How does a binder grip a surface where oily side chains lie among acidic ones and exposed backbone? It has to cover the nonpolar groups while replacing the hydrogen bonds that polar groups give up when water leaves. This is the problem posed by a site on the MPN domain of UPF0758 protein FN0909, from Fusobacterium nucleatum subsp. nucleatum.

Target: KISNKDILLKYLRNKIGYEEIEKFYVIYLSSSNEVIEFEENSVGTLDRSSVYPREIYKKVINLNAKSIILAHNHPSDNITPSKSDIELTNEIAKGLKNFGALLIEHIIITKNSYFSFLEEGLI

Starting nanobody: EVQLLESGGGEVQPGGSLRLSCAASGFTFSSYLMSWYRQAPGKQREWVSHIYRSGRTQYAESVKGRFTISRDNAKNTLYLQMSSLRAEDTAVYYCARLEKGGDPEDAVWGQGTLVTVKP

Predicted structure:
Amino acid sequence: KISNKDILLKYLRNKIGYEEIEKFYVIYLSSSNEVIEFEENSVGTLDRSSVYPREIYKKVINLNAKSIILAHNHPSDNITPSKSDIELTNEIAKGLKNFGALLIEHIIITKNSYFSFLEEGLI
Amino acid sequence: EVQLLESGGGEVQPGGSLRLSCAASGFTFSSYLMSWYRQAPGKQREWVSHIYRSGRTQYAESVKGRFTISRDNAKNTLYLQMSSLRAEDTAVYYCARLEKGGDPEDAVWGQGTLVTVKP
């Protein structure tokens, strides 16, 4: 169902691109790129204390997900990732790799623009 | 062999300007996230700015509005235009090619160029 970036961006913009507060989401995917679950993981300012990688790993295992996509919105038009965004993304990617799952993308989205970690070489 | 050669450093008065260059060779320059870092005496190396593959830029708070990173993919050159320089900007400035994950521990580094802002 999520087979390419344009489909993903349209989905995310409709779901979270107009949110007035910063929210963090995880999309759990099957081996055929079908969405198993779309989860709002935290509300408010994104940081290490509000996102729990262990809980993400538990869901990946329990759902038999093969991959995940991370997403969050910026109510401003500022699409650049923070240092914390990059560090958290790397931590989650490393943890997933240890048990054969993949972090395939992290999207920062606004109503007018996006930043793709994959496209920019961060993943 | 991958090489990064910085130039353009020197002494400058407070409020002055300098333009740093980093000539890159041995790899496909346009395919990489490129960065500037700096290290003041007795301090840890700190991030200054990124320029992403798409040309998007990002800056440390301490340099926003004063420094401009740019790249010329045709010339395989990374630039840092510095203005409104302050004493605390005194450091050796390093050009870096970052790998996936953006971790400076995995980066390829140049030898650095010294910028001294006189008191």
């Amino acid at each position: 169902k999520i087979s390419n970036k344009d489909i993903l961006l349209k989905y995310l913009r409709n779901k979270i691109g107009y949110e007035e507060i910063e929210k963090f989401y995880v999309i759990y995917l099957s081996s055929s790129n079908e969405v198993i679950e779309f989860e709002e993981n935290s509300v408010g300012t994104l940081d290490r204390s509000s996102v729990y990688p262990r809980e993400i790993y538990k869901k990946v295992i329990n759902l038999n997900a093969k991959s995940i996509i991370l997403a969050h919105n910026h109510p401003s038009d500022n699409i650049t990732p923070s240092k914390s965004d990059i560090e958290l993304t790397n931590e989650i990617a490393k943890g997933l790799k240890n048990f054969g799952a993949l972090l395939i993308e992290h999207i920062i989205i606004t109503k007018n623009s996006y930043f793709s970690f994959l496209e920019e070489g961060l993943i | 062999e991958v090489q990064l050669l910085e130039s353009g450093g020197g002494e400058v008065q407070p409020g002055g300007s300098l333009r740093l260059s980093c000539a890159a060779s041995g790899f496909t320059f346009s395919s990489y996230l490129m960065s500037w870092y700096r290290q003041a005496p007795g301090k840890q190396r700190e991030w200054v700015s990124h320029i992403y593959r798409s040309g998007r830029t990002q800056y440390a708070e301490s340099v926003k509005g004063r420094f401009t990173i740019s790249r010329d993919n045709a010339k395989n050159t990374l630039y840092l235009q510095m203005s409104s320089l302050r004493a605390e900007d005194t450091a050796v400035y390093y050009c870096a090619r970052l790998e996936k994950g953006g971790d400076p521990e995995d980066a390829v580094w140049g030898q650095g160029t010294l910028v001294t802002v006189k008191p």

All structures here are computed, and all outcomes are judged from the modelled interfaces rather than measured. Numbering runs sequentially along each chain, without an antibody scheme.

The binder starts with its CDR2 loop (Tyr52, Arg53, Ser54, Arg56, Gln58) around target Phe115, Glu120 and the Ile79–Pro81 stretch. Its CDR3 loop (Lys100, Gly101) reaches target Asn90, Leu122 and Ile123. Each candidate is made from the best design so far, called the template, and compared with it.

## Candidate 1

Problem: State whether Y52F/G101Q is favourable or unfavourable for binding.

Solution: Strongly unfavourable, in the prediction. In the template, binder Tyr52 rests against target Phe115, Glu120 and Leu122, while the backbone of binder Gly101 hydrogen-bonds to target Asn90 and Leu122. The candidate cannot be placed reliably, and either substitution could be responsible.

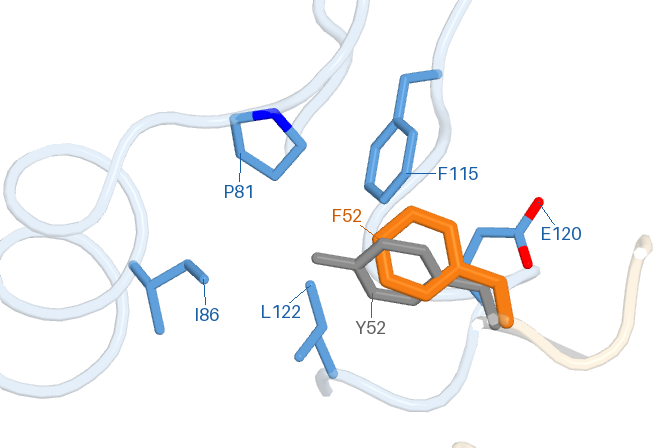
Y52F laid onto the template's pose, with the old side chain gray, the new one orange, and target residues including Phe115, Glu120 and Leu122 blue. Dashes in these pictures mark polar contacts in a single prediction; the discussion ignores those that don't recur across predictions.

## Candidate 2

Problem: Characterise the effect of D103N on binding.

Solution: Favourable: predicted binding improves. Neither Asp103 nor Asn103 in CDR3 keeps hold of any target residue, so contacts do not explain the gain. Shedding a negative charge may help at an acidic site. This candidate becomes the template.

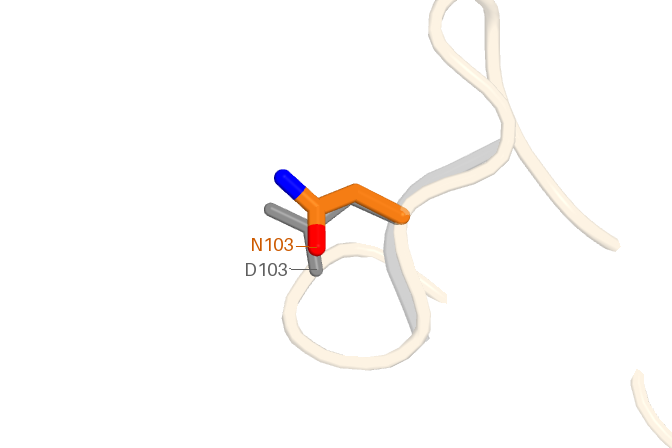
D103N, with no target residue near enough to draw.

## Candidate 3

Problem: Is the K100Y candidate worse at binding than the template?

Solution: Yes, it is predicted to be far worse. Binder Lys100 lies against target Ile123, whereas the tyrosine version finds no convincing fit. A rigid ring may be a poor replacement for lysine's flexible, positively charged chain.

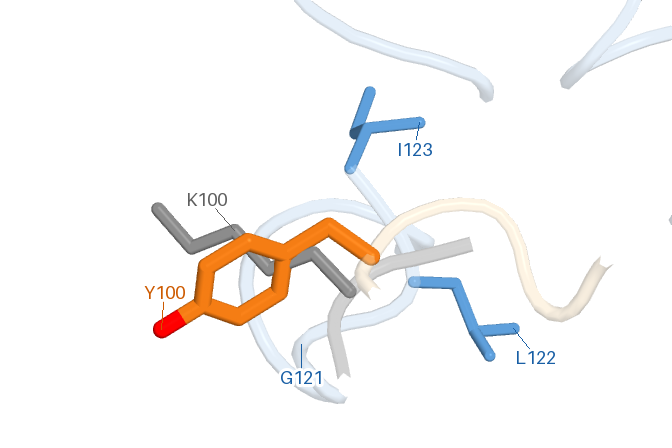
K100Y beside target Gly121, Leu122 and Ile123.

## Candidate 4

Problem: Would you expect Y52R/R53H to help the binder engage the target?

Solution: No, it is expected to hinder engagement severely. The substitutions replace binder Tyr52's ring and also Arg53, which touches target Glu120 and hydrogen-bonds to the backbone of target Glu119. No dependable complex emerges, and the two effects cannot be separated.

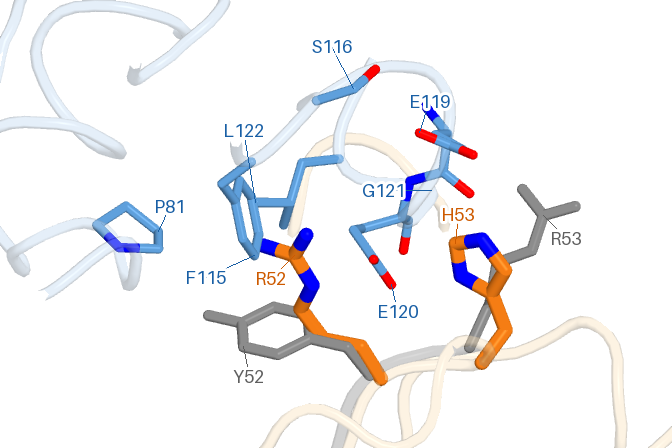
Y52R/R53H laid onto the template's pose, near target Phe115, Glu119, Glu120 and Leu122.

## Candidate 5

Problem: State whether S54N/G101K is favourable or unfavourable for binding.

Solution: The prediction is very unfavourable, with the binder's placement uncertain. Binder Ser54 hydrogen-bonds to target Glu120 through both side chain and backbone, and binder Gly101 pairs backbone to backbone with target Leu122. Larger residues could crowd either close approach.

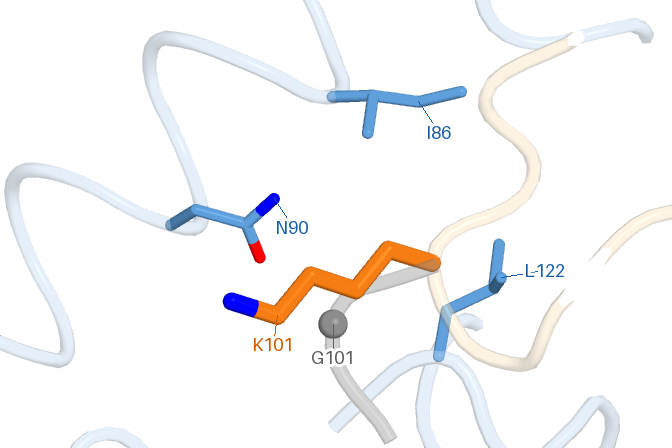
G101K beside target Ile86, Asn90 and Leu122.

## Candidate 6

Problem: Characterise the effect of R56T/E99G on binding.

Solution: Favourable: modelled binding improves. Binder Arg56 lies against target Ile79 and Phe115, hydrogen-bonds to the target's Tyr114 backbone and forms a salt bridge with its Glu120. Threonine keeps only the Ile79 contact. In CDR3, Glu99 grazes target Gly121, while glycine makes no lasting contact. Nearby, binder Arg53 gains contact with target Gly121, and binder Tyr52 loses target Leu122.

The contacts offer no clear explanation. Perhaps removing another acid helps, or the salt bridge scarcely repays the cost of immobilising arginine. Neither substitution can be credited alone, and both enter the template.

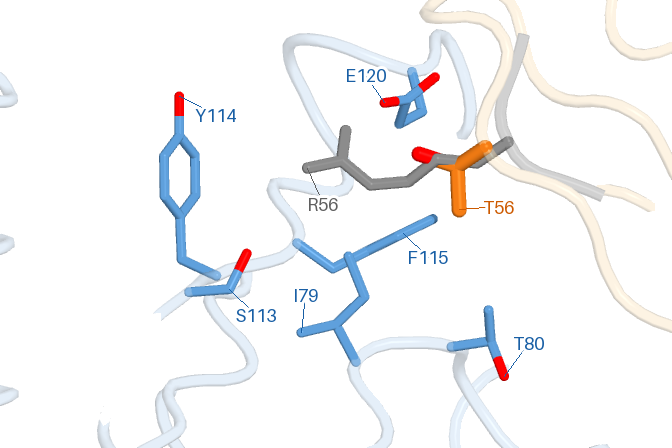
R56T beside target Ile79, Tyr114, Phe115 and Glu120.

## Candidate 7

Problem: Is the R53S candidate worse at binding than the template?

Solution: Yes, computed binding is far worse. Binder Arg53 stretches along target Glu120 and Gly121 and hydrogen-bonds to the target's Glu119 backbone. With serine, no reliable arrangement appears, possibly because it offers too little hydrocarbon to cover this surface.

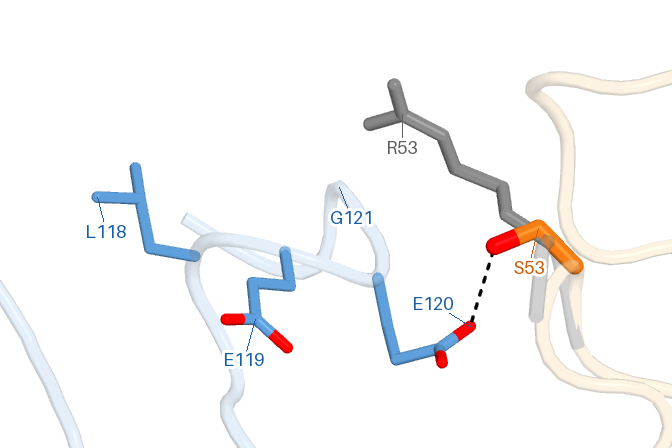
R53S beside target Leu118 through Gly121.

## Candidate 8

Problem: Would you expect Y52R/S54A to help engagement?

Solution: No, predicted engagement suffers greatly, and the binder has no clear placement. Binder Tyr52's ring, now against target Pro81, Phe115 and Glu120, is lost together with the binder Ser54 hydroxyl that bonds to that glutamate. An added positive charge apparently cannot compensate, though the blame cannot be divided.

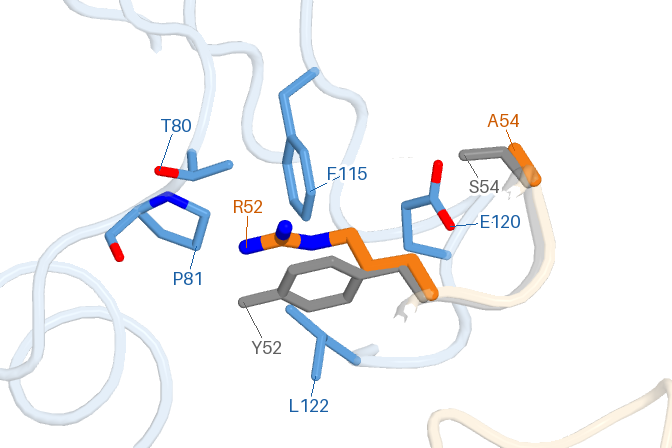
Y52R/S54A laid onto the template's pose, near target Pro81, Phe115 and Glu120.

## Candidate 9

Problem: State whether Y52F alone is favourable or unfavourable for binding.

Solution: Strongly unfavourable, as modelled. Removing only the hydroxyl from binder Tyr52 leaves no trustworthy complex. That group may suit the polar surroundings of target Glu120, although the template shows no hydrogen bond from it.

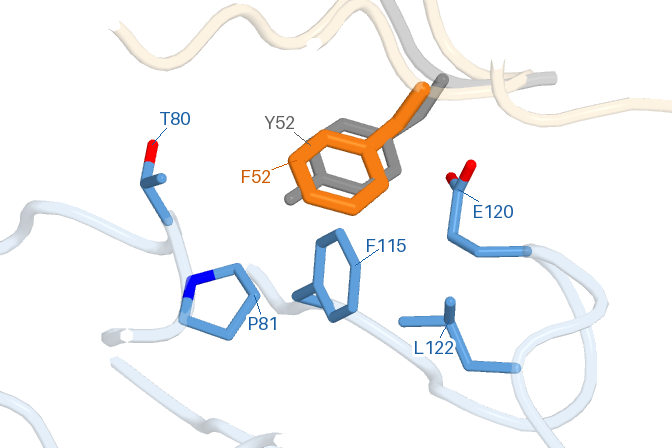
Y52F beside target Pro81, Phe115, Glu120 and Leu122.

## Candidate 10

Problem: Characterise the effect of R53I on binding.

Solution: Favourable: binding is predicted to improve. Binder Ile53 gives up arginine's contacts with target Glu119 and Gly121, but still leans on target Glu120 and bonds to it through the binder backbone. Binder Tyr52 regains target Leu122, while binder Thr56 leaves target Ile79. A compact aliphatic group may provide the useful packing with less flexibility to lose. R53I joins the template.

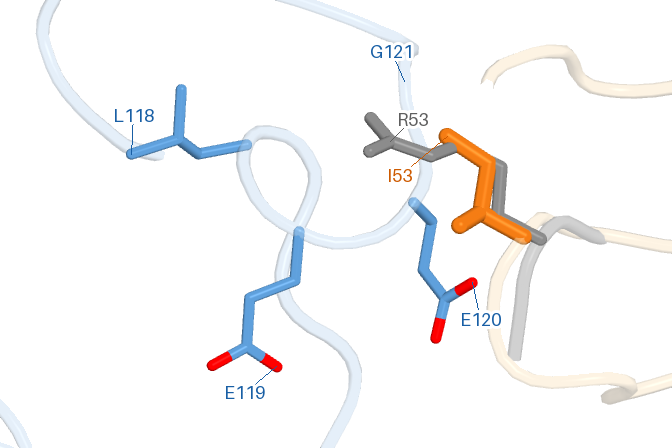
R53I beside target Leu118 through Gly121.

## Candidate 11

Problem: Is the Y52N candidate worse at binding than the template?

Solution: Yes, far worse by prediction, with no credible docked position. Binder Tyr52 spans target Pro81, Phe115, Glu120 and Leu122. Asparagine is polar too, but probably too small to cover this largely nonpolar patch.

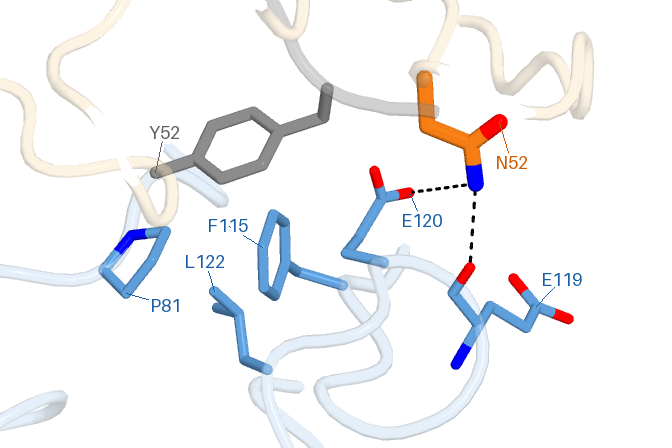
Y52N beside target Pro81, Phe115, Glu120 and Leu122.

## Candidate 12

Problem: Would you expect I53N to help engagement?

Solution: No, it is expected to hinder it. Binder Asn53 keeps isoleucine's contacts with target Glu120, and binder Lys100 even gains a hydrogen bond to the backbone of target Ile123. The cost may lie in exchanging hydrocarbon for an amide that prefers water.

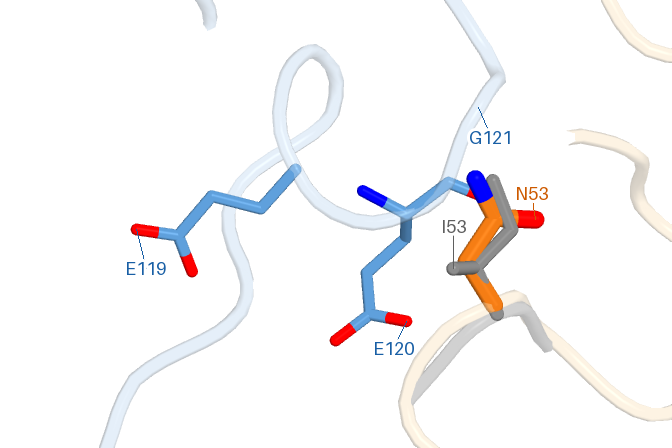
I53N beside target Glu119, Glu120 and Gly121.

## Candidate 13

Problem: State whether I53H is favourable or unfavourable for binding.

Solution: Very unfavourable, as computed. Binder His53 retains the contacts with target Glu120 and adds a hydrogen bond to the target's Glu119 backbone, so contacts do not account for the drop. The position seems to prefer aliphatic carbon, as in isoleucine or arginine's stalk, to a polar ring.

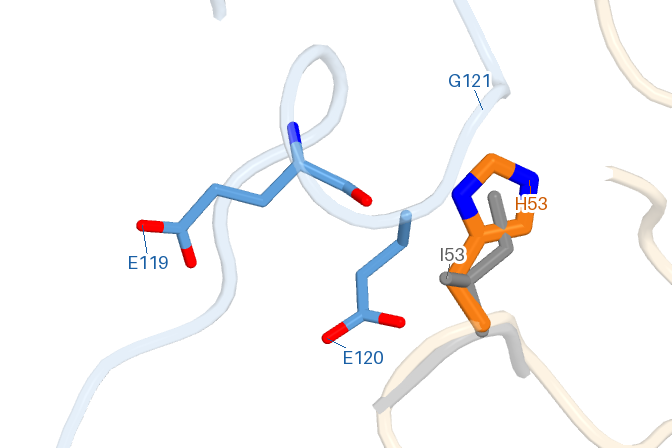
I53H beside target Glu119, Glu120 and Gly121.

## Candidate 14

Problem: Characterise the effect of Y52F now that the template carries Ile53.

Solution: Unfavourable: predicted binding suffers badly. This time binder Phe52 does settle against target Phe115, Glu120 and Leu122, but it misses Pro81, and binder Lys100 loses target Ile123. This suggests that tyrosine's hydroxyl helps complete the fit.

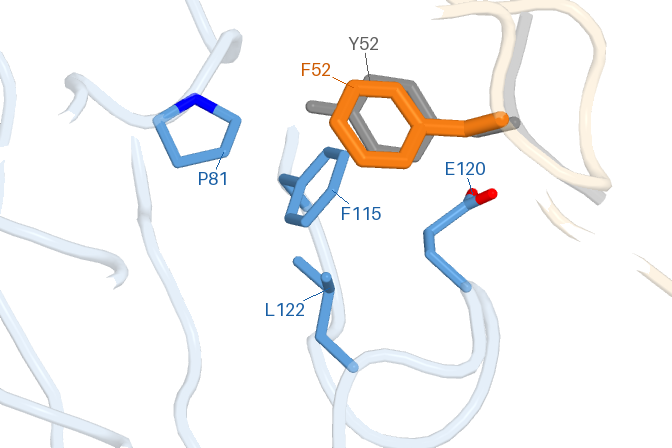
Y52F among target Pro81, Phe115, Glu120 and Leu122.

## Candidate 15

Problem: Is the Y52W candidate worse at binding than the template?

Solution: Yes, modelled binding is far worse. Binder Trp52 touches the same target residues as tyrosine, which leaves the loss unexplained. Its larger ring system, lacking the hydroxyl, may simply match them less well.

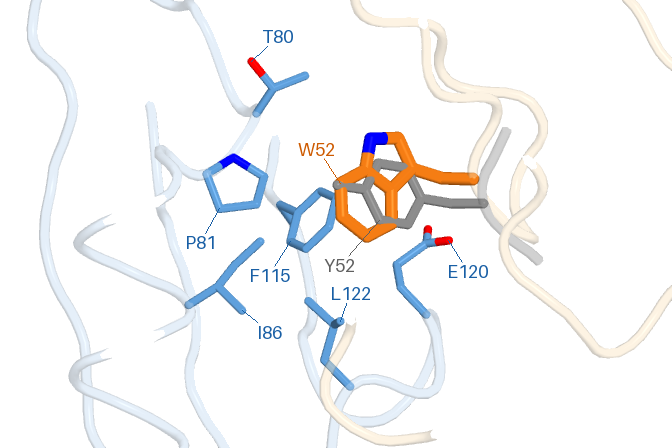
Y52W among target Pro81, Ile86, Phe115, Glu120 and Leu122.

## What the target asks for

The best design overall is candidate 10, carrying R53I/R56T/E99G/D103N. It is predicted to bind far better than the start, with moderate confidence in the modelled interface.

Final nanobody: EVQLLESGGGEVQPGGSLRLSCAASGFTFSSYLMSWYRQAPGKQREWVSHIYISGTTQYAESVKGRFTISRDNAKNTLYLQMSSLRAEDTAVYYCARLGKGGNPEDAVWGQGTLVTVKP

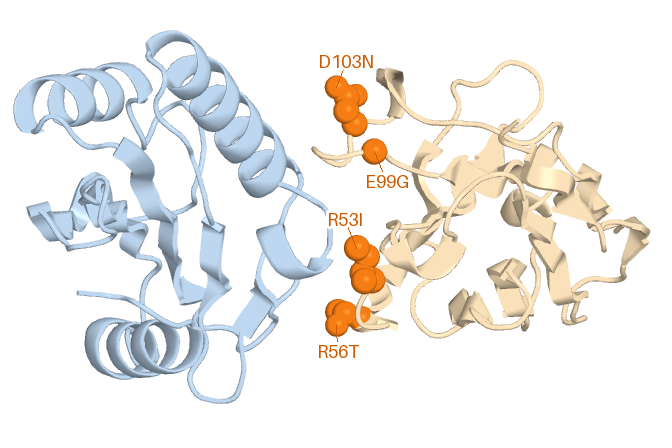
The final complex, with the target pale blue, the binder pale orange and side chains that differ from the start as orange spheres.

The predictions favour a CDR2 built around target Glu120 and its nonpolar neighbours. Binder position 52 calls for tyrosine, covering target Pro81, Phe115, Glu120 and Leu122, and even other aromatics fare much worse. Binder position 53 does best with isoleucine, followed by arginine, while serine, asparagine and histidine are choices to avoid.

Binder Ser54 hydrogen-bonds to target Glu120, and binder Gly101 to target Asn90 and Leu122. Keeping both is prudent, although neither is varied alone. Binder Lys100, against target Ile123, is much preferred to tyrosine. Binder Gln58, never varied, touches target Thr80 and bonds to the target's Pro81 backbone.

Elsewhere, the predictions favour a less acidic CDR3 and do not require a salt bridge from binder position 56. They give little reason to chase extra hydrogen bonds at the expense of a well-fitted aliphatic side chain.